Antibody variants against an ArsR family regulator

The target, an ArsR family transcriptional regulator from Alphaproteobacteria: MICLPEASEHRLRQLKAIASDVRLTVLEWLKDPRTNFPNQKTEDPAKIGVCVTLIAAKAEISQPTASRHLEILKNSDFVKIRKIHSWSFYSRNEDAIKEFSRWLSINV

The starting antibody Fv: VH: EVQLVESGGGLIQPGGSLRLSCAASGFTFSKYSMSWVRQAPGKGLEWVSVISSIGNINYADSVKGRFTISRDNSKNTLYLQMSSLRAEDTAVYYCARADQGTMDYWGQGTMVTVSS VL: DIQMTQSPFTLSASVGDRVTITCRASQSVDNLLNWYQQKPGKAPKLLIYAASSLQSGVPSRFSGSESGTDFTLTISSLQPEDFATYYCQQYYGSTSTFGQGTKVEIK

The site spans helical residues of the target, including Val22, Thr25, Trp29, Lys58 and Ala59, and loop residues such as Phe37, Asn39, Lys41 and Glu60. Antibody residues are labelled VH or VL and numbered sequentially along each chain; unlabelled residues are the target's. However plausible they seem, all structures and outcomes here are computed, not measured. Each variant is made from, and compared with, the working design, the best so far.

1. Our model suggests that phenylalanine in place of VH Ile54, with isoleucine in place of VL Thr95, leaves recognition about the same. In CDR-H2, the isoleucine rests against Asp21, Val22, Thr25 and Trp29; the ring keeps this largely nonpolar patch covered, trading Asp21 for Ala59. Neither residue at VL 95 touches the target steadily. The starting design stays.

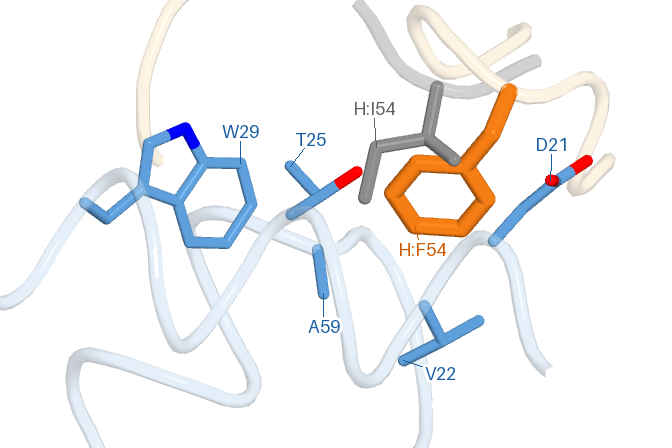
Phenylalanine in place of VH Ile54 near Val22, Thr25 and Trp29, with the old side chain gray, the new one orange and target residues blue. Only one of the repeated predictions is pictured each time, with dashes for its possible hydrogen bonds; the text follows the consensus of the predictions, so the two can differ.

2. For glycine in place of VH Asp99, the predicted consequence for complex formation is a large loss. This CDR-H3 aspartate forms a salt bridge with Lys58. Glycine removes the charge and may loosen the loop, and no reliable binding geometry emerges.

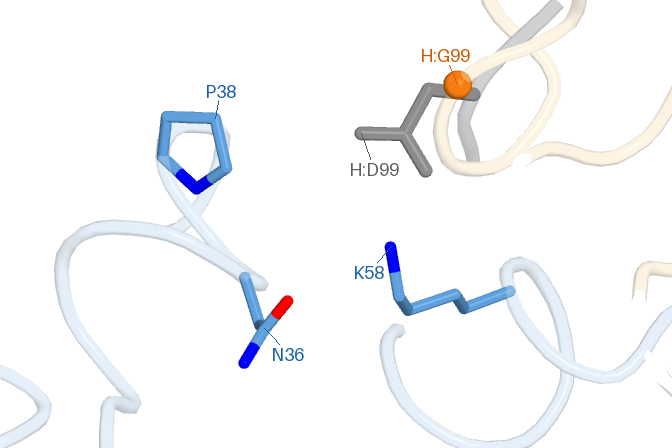
Glycine in place of VH Asp99, with Asn36, Pro38 and Lys58.

3. Once phenylalanine alone is introduced in place of VH Ile54, the antibody is expected to bind about as tightly as before. The ring again exchanges Asp21 for Ala59. Nearby, VH Ser33 and VH Asn56 gain hydrogen bonds to Glu60, while bonds to the Ala59 backbone and Lys41 disappear. These changes seem to cancel, and isoleucine stays.

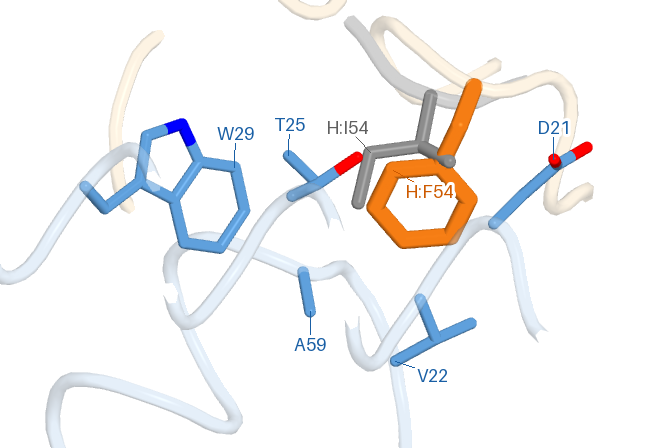
Phenylalanine in place of VH Ile54, with Asp21, Val22, Thr25, Trp29 and Ala59.

4. With threonine in place of VH Ser52, predicted affinity falls sharply. This CDR-H2 serine hydrogen-bonds to the Ala59 backbone and lies against Glu60. Threonine keeps the hydroxyl, yet the complex can no longer be modelled with confidence, suggesting little room for an extra methyl group.

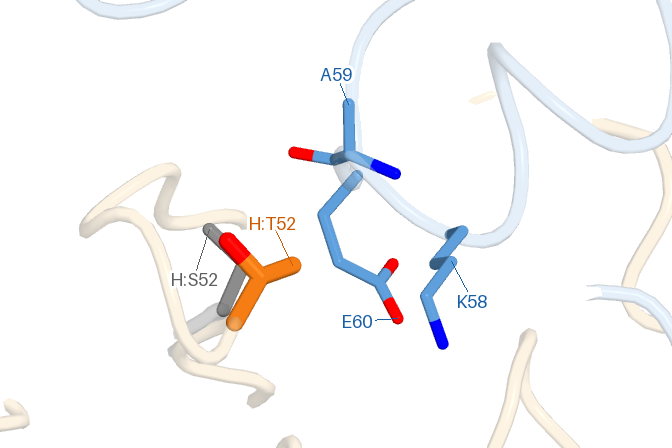
Threonine in place of VH Ser52, overlaid on the working design's pose beside Ala59 and Glu60.

5. Our model suggests that phenylalanine in place of VH Ser52, with asparagine in place of VH Gln100, severely hinders recognition. The antibody's placement becomes uncertain. A ring may crowd a position that seems too tight for threonine, while asparagine shortens a CDR-H3 side chain that reaches Phe37, Asn39 and Lys58. Their effects cannot be separated.

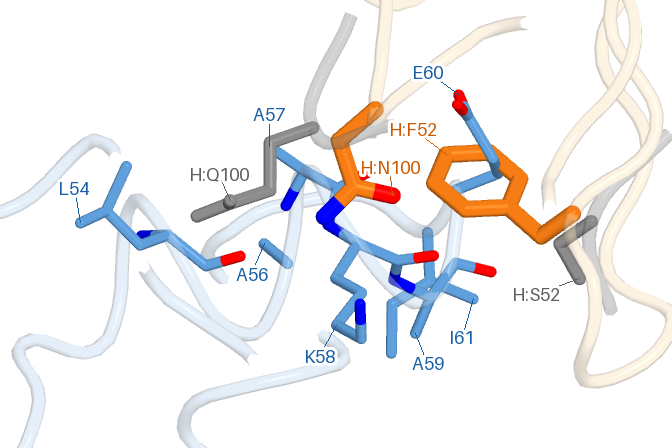
Phenylalanine in place of VH Ser52 and asparagine in place of VH Gln100, overlaid on the working design's pose near Lys58, Ala59 and Glu60.

6. For aspartate in place of VH Ile54, the computed consequence is a large loss of binding, with no dependable docked arrangement. A carboxylate is costly to strip of water, so it probably suits Val22 and Trp29 poorly, and Asp21 may repel it.

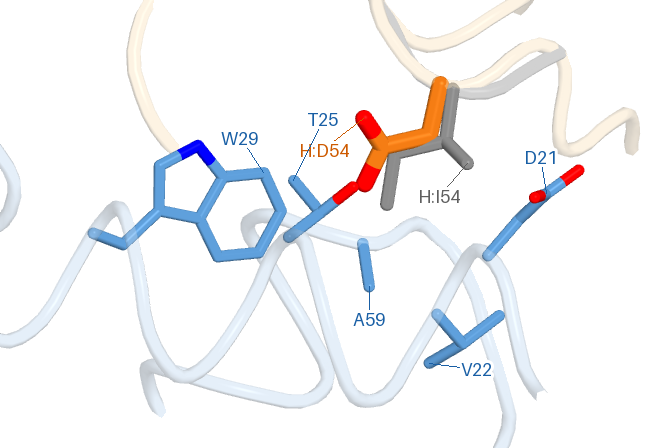
Aspartate in place of VH Ile54, overlaid on the working design's pose beside Asp21, Val22 and Trp29.

7. Once aspartate is introduced in place of VH Ser52, and valine in place of VL Tyr91, the antibody becomes a far weaker binder in prediction. No trustworthy pose results. The tyrosine only grazes Asn39, though it may support neighbouring loops; the aspartate would add bulk and like charge beside Glu60. Either could be responsible.

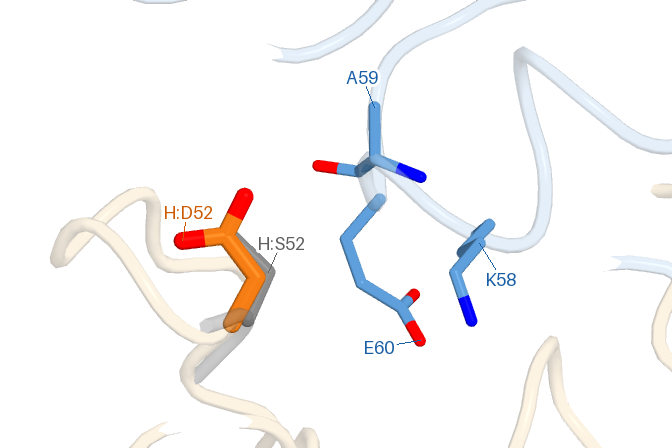
Aspartate in place of VH Ser52, overlaid on the working design's pose near Lys58, Ala59 and Glu60.

8. With glycine in place of VH Ser52 and asparagine in place of VL Ser53, predicted affinity increases. Glycine gives up the bond to Ala59 and only brushes Glu60. VH Ser33 now hydrogen-bonds to Glu60, and VH Asn56 moves its bond from the Ala59 backbone to that of Glu60. In CDR-L2, asparagine packs against Lys41, which serine scarcely reached. Extra room or the added packing could explain the gain. Both substitutions enter the working design.

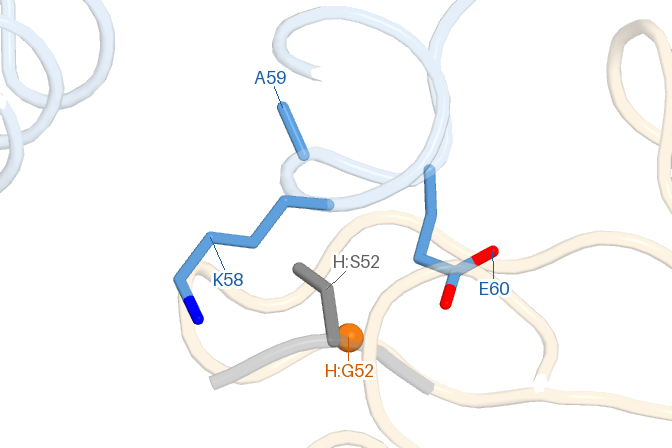
Glycine in place of VH Ser52, with Lys58, Ala59 and Glu60.

9. Our model suggests that tyrosine in place of both VH Ile54 and VL Asn31 hinders recognition. VH Tyr54 hydrogen-bonds to the Ala59 backbone but loses isoleucine's contacts with Asp21, Thr25 and Trp29. In CDR-L1, VL Tyr31 newly reaches Gln40 and Lys41. That lysine gains polar partners in VL Ser52 and VL Glu66 but leaves VL Tyr49 and VL Asn53. Lost packing on either side may outweigh the new bonds.

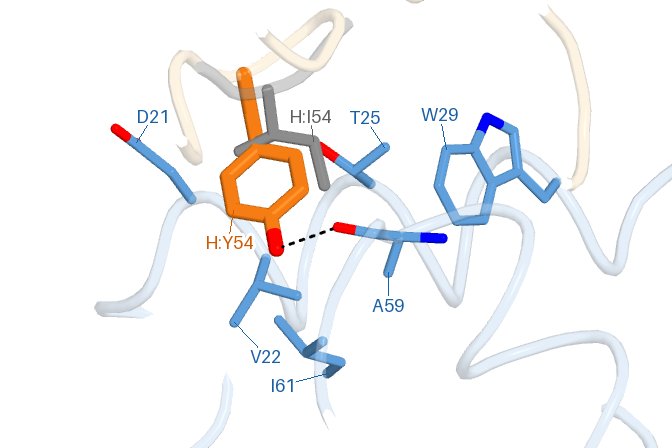
Tyrosine in place of VH Ile54, with Val22, Thr25, Trp29 and Ala59.

10. For asparagine in place of VH Ser33, the predicted consequence is a large loss of binding. The new CDR-H1 residue still bonds to Glu60 and adds a hydrogen bond to the Lys58 backbone. However, the antibody shifts, losing VH Asn56's packing against Glu60 and VH Gln100's bond to the Asn36 backbone. The larger side chain may disturb the fit, though these contacts hardly explain so big a drop.

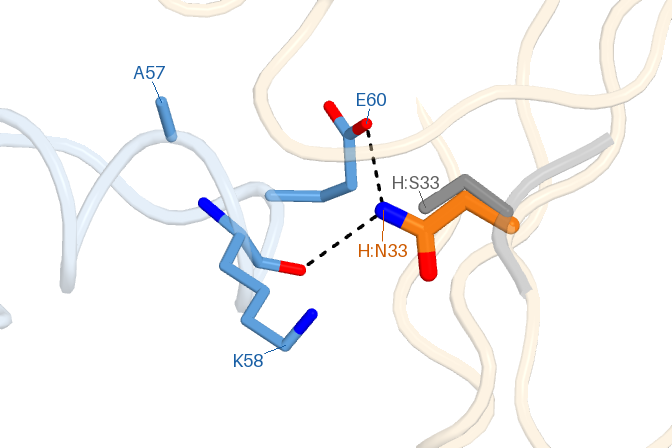
Asparagine in place of VH Ser33, with Ala57, Lys58 and Glu60.

11. Once methionine is introduced in place of VH Asp99, the antibody is expected to bind far more weakly, and its position cannot be settled. Methionine offers bulk but no charge to pair with Lys58. Since glycine fares similarly, the missing salt bridge is the likely common cause.

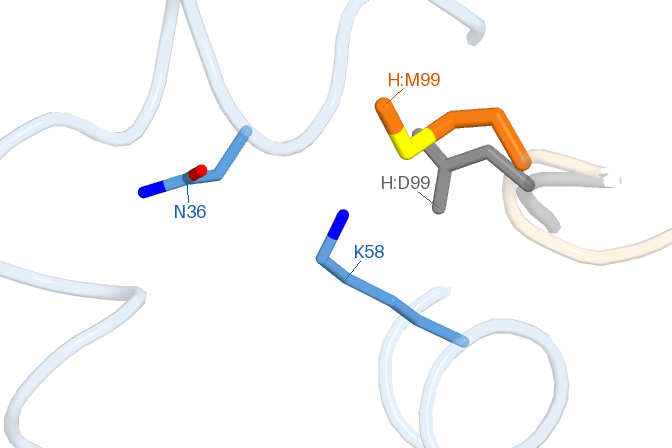
Methionine in place of VH Asp99, overlaid on the working design's pose near Asn36 and Lys58.

12. With serine in place of VH Gly52 and threonine in place of VH Asn56, predicted affinity decreases. Serine recovers its bond to the Ala59 backbone. Threonine still lies against Glu60 and Ile61, but bonds to the backbone of Ala59 instead of Glu60. This fits a preference for glycine at VH 52, although threonine could equally be the cause.

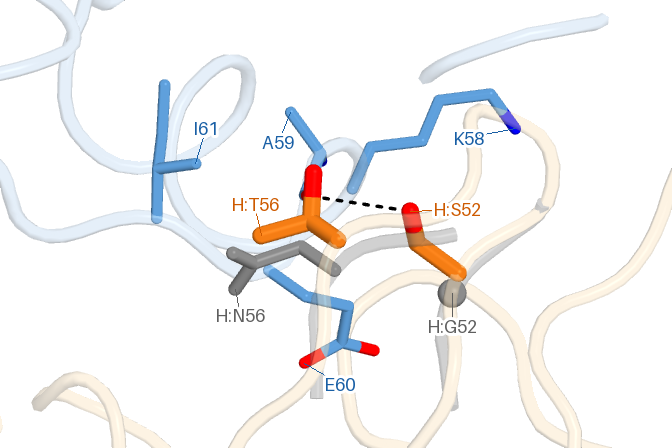
Serine in place of VH Gly52 and threonine in place of VH Asn56, with Ala59, Glu60 and Ile61.

13. Our model suggests that leucine in place of VH Ile54 hinders recognition. Leucine keeps Val22 and Thr25 but loses Asp21, Trp29 and Ala59, while VH Gln100 slips from Asn39 to Ala57. The two isomers differ in branching, so shape apparently matters here alongside hydrophobicity.

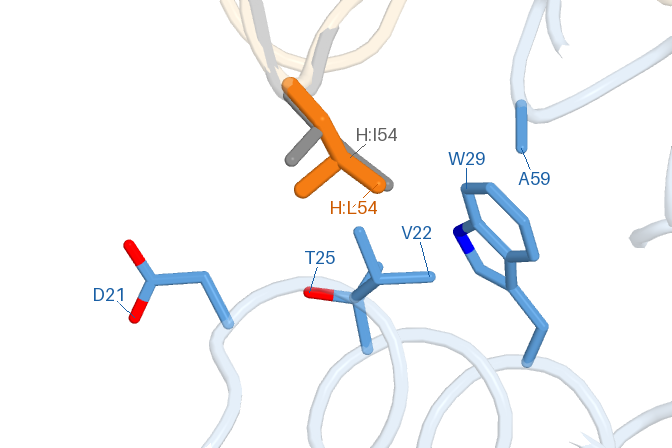
Leucine in place of VH Ile54, with Val22, Thr25 and Trp29.

14. For aspartate in place of VH Ile54, with phenylalanine in place of VL Tyr49, the computed consequence is a large loss of binding. No convincing complex forms. The framework tyrosine lies against Asn39 and Lys41, but little can be learned about its hydroxyl, since the aspartate alone was already highly disruptive in variant 6.

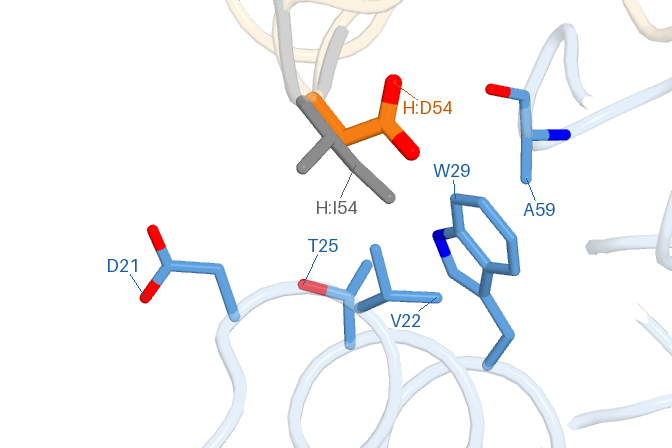
Aspartate in place of VH Ile54, overlaid on the working design's pose near Asp21, Thr25 and Trp29.

15. Once arginine is introduced in place of VL Ser96, the antibody is predicted to become a tighter binder. This CDR-L3 serine has no stable contact with the target, whereas the long, positive arginine forms a salt bridge with Glu60. That pairing apparently outweighs the loss of VH Gln100's bond to the Asn36 backbone. Arginine joins the working design.

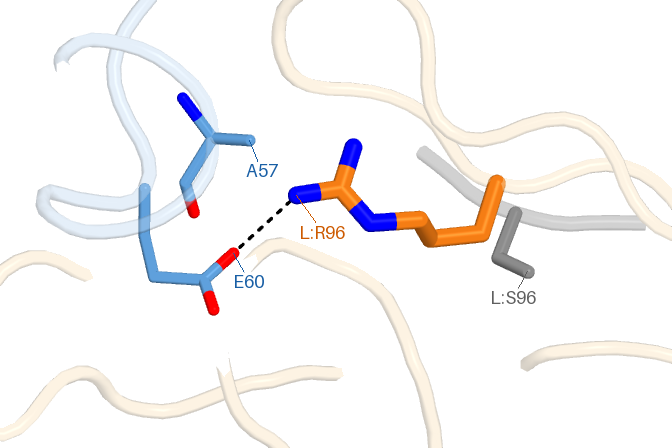
Arginine in place of VL Ser96, with Ala57 and Glu60.

16. With isoleucine in place of VH Gln100, predicted affinity increases. Isoleucine keeps glutamine's contacts with Phe37, Asn39 and Lys58 and adds Leu54. A branched hydrocarbon probably suits the phenylalanine, the leucine and the lysine's aliphatic stem better than an amide does. The substitution is carried forward.

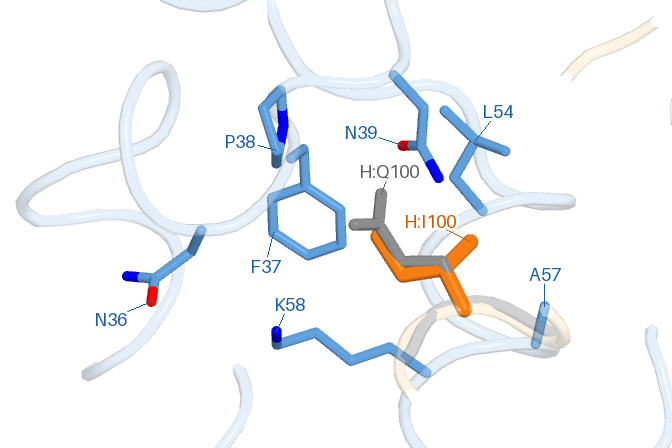
Isoleucine in place of VH Gln100, with Phe37, Asn39, Leu54 and Lys58.

Variant 16 is the best design overall, combining VH Gly52, VH Ile100, VL Asn53 and VL Arg96. Its interface is modelled with confidence, and its predicted binding is far better than at the start.

The final sequence: VH: EVQLVESGGGLIQPGGSLRLSCAASGFTFSKYSMSWVRQAPGKGLEWVSVIGSIGNINYADSVKGRFTISRDNSKNTLYLQMSSLRAEDTAVYYCARADIGTMDYWGQGTMVTVSS VL: DIQMTQSPFTLSASVGDRVTITCRASQSVDNLLNWYQQKPGKAPKLLIYAASNLQSGVPSRFSGSESGTDFTLTISSLQPEDFATYYCQQYYGSTRTFGQGTKVEIK

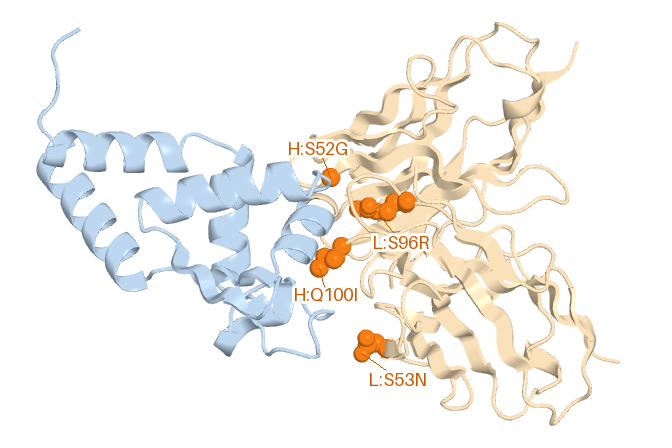
The whole final complex, with the target pale blue, the antibody pale orange and side chains that differ from the start as orange spheres.

For this target, the predictions favor two charge pairs: VH Asp99 with Lys58, and VL Arg96 with Glu60. They also favor two nonpolar contacts: VH Ile100 against Phe37 and Leu54, and VH Ile54 against Val22, Thr25 and Trp29, where phenylalanine is tolerated.

Around Glu60, they favor small residues: serine at VH 33 and glycine or serine at VH 52, though glycine's gain comes only together with VL Asn53 beside Lys41. Supporting contacts come from VH Val50 and VH Asn58 at Glu60, VH Asn56 at Glu60 and Ile61, VL Tyr49 at Asn39 and Lys41, and VL Tyr92 at Gln63.

The predictions argue against removing the charge at VH 99, enlarging VH 33 or VH 52, and placing aspartate, leucine or possibly tyrosine at VH 54.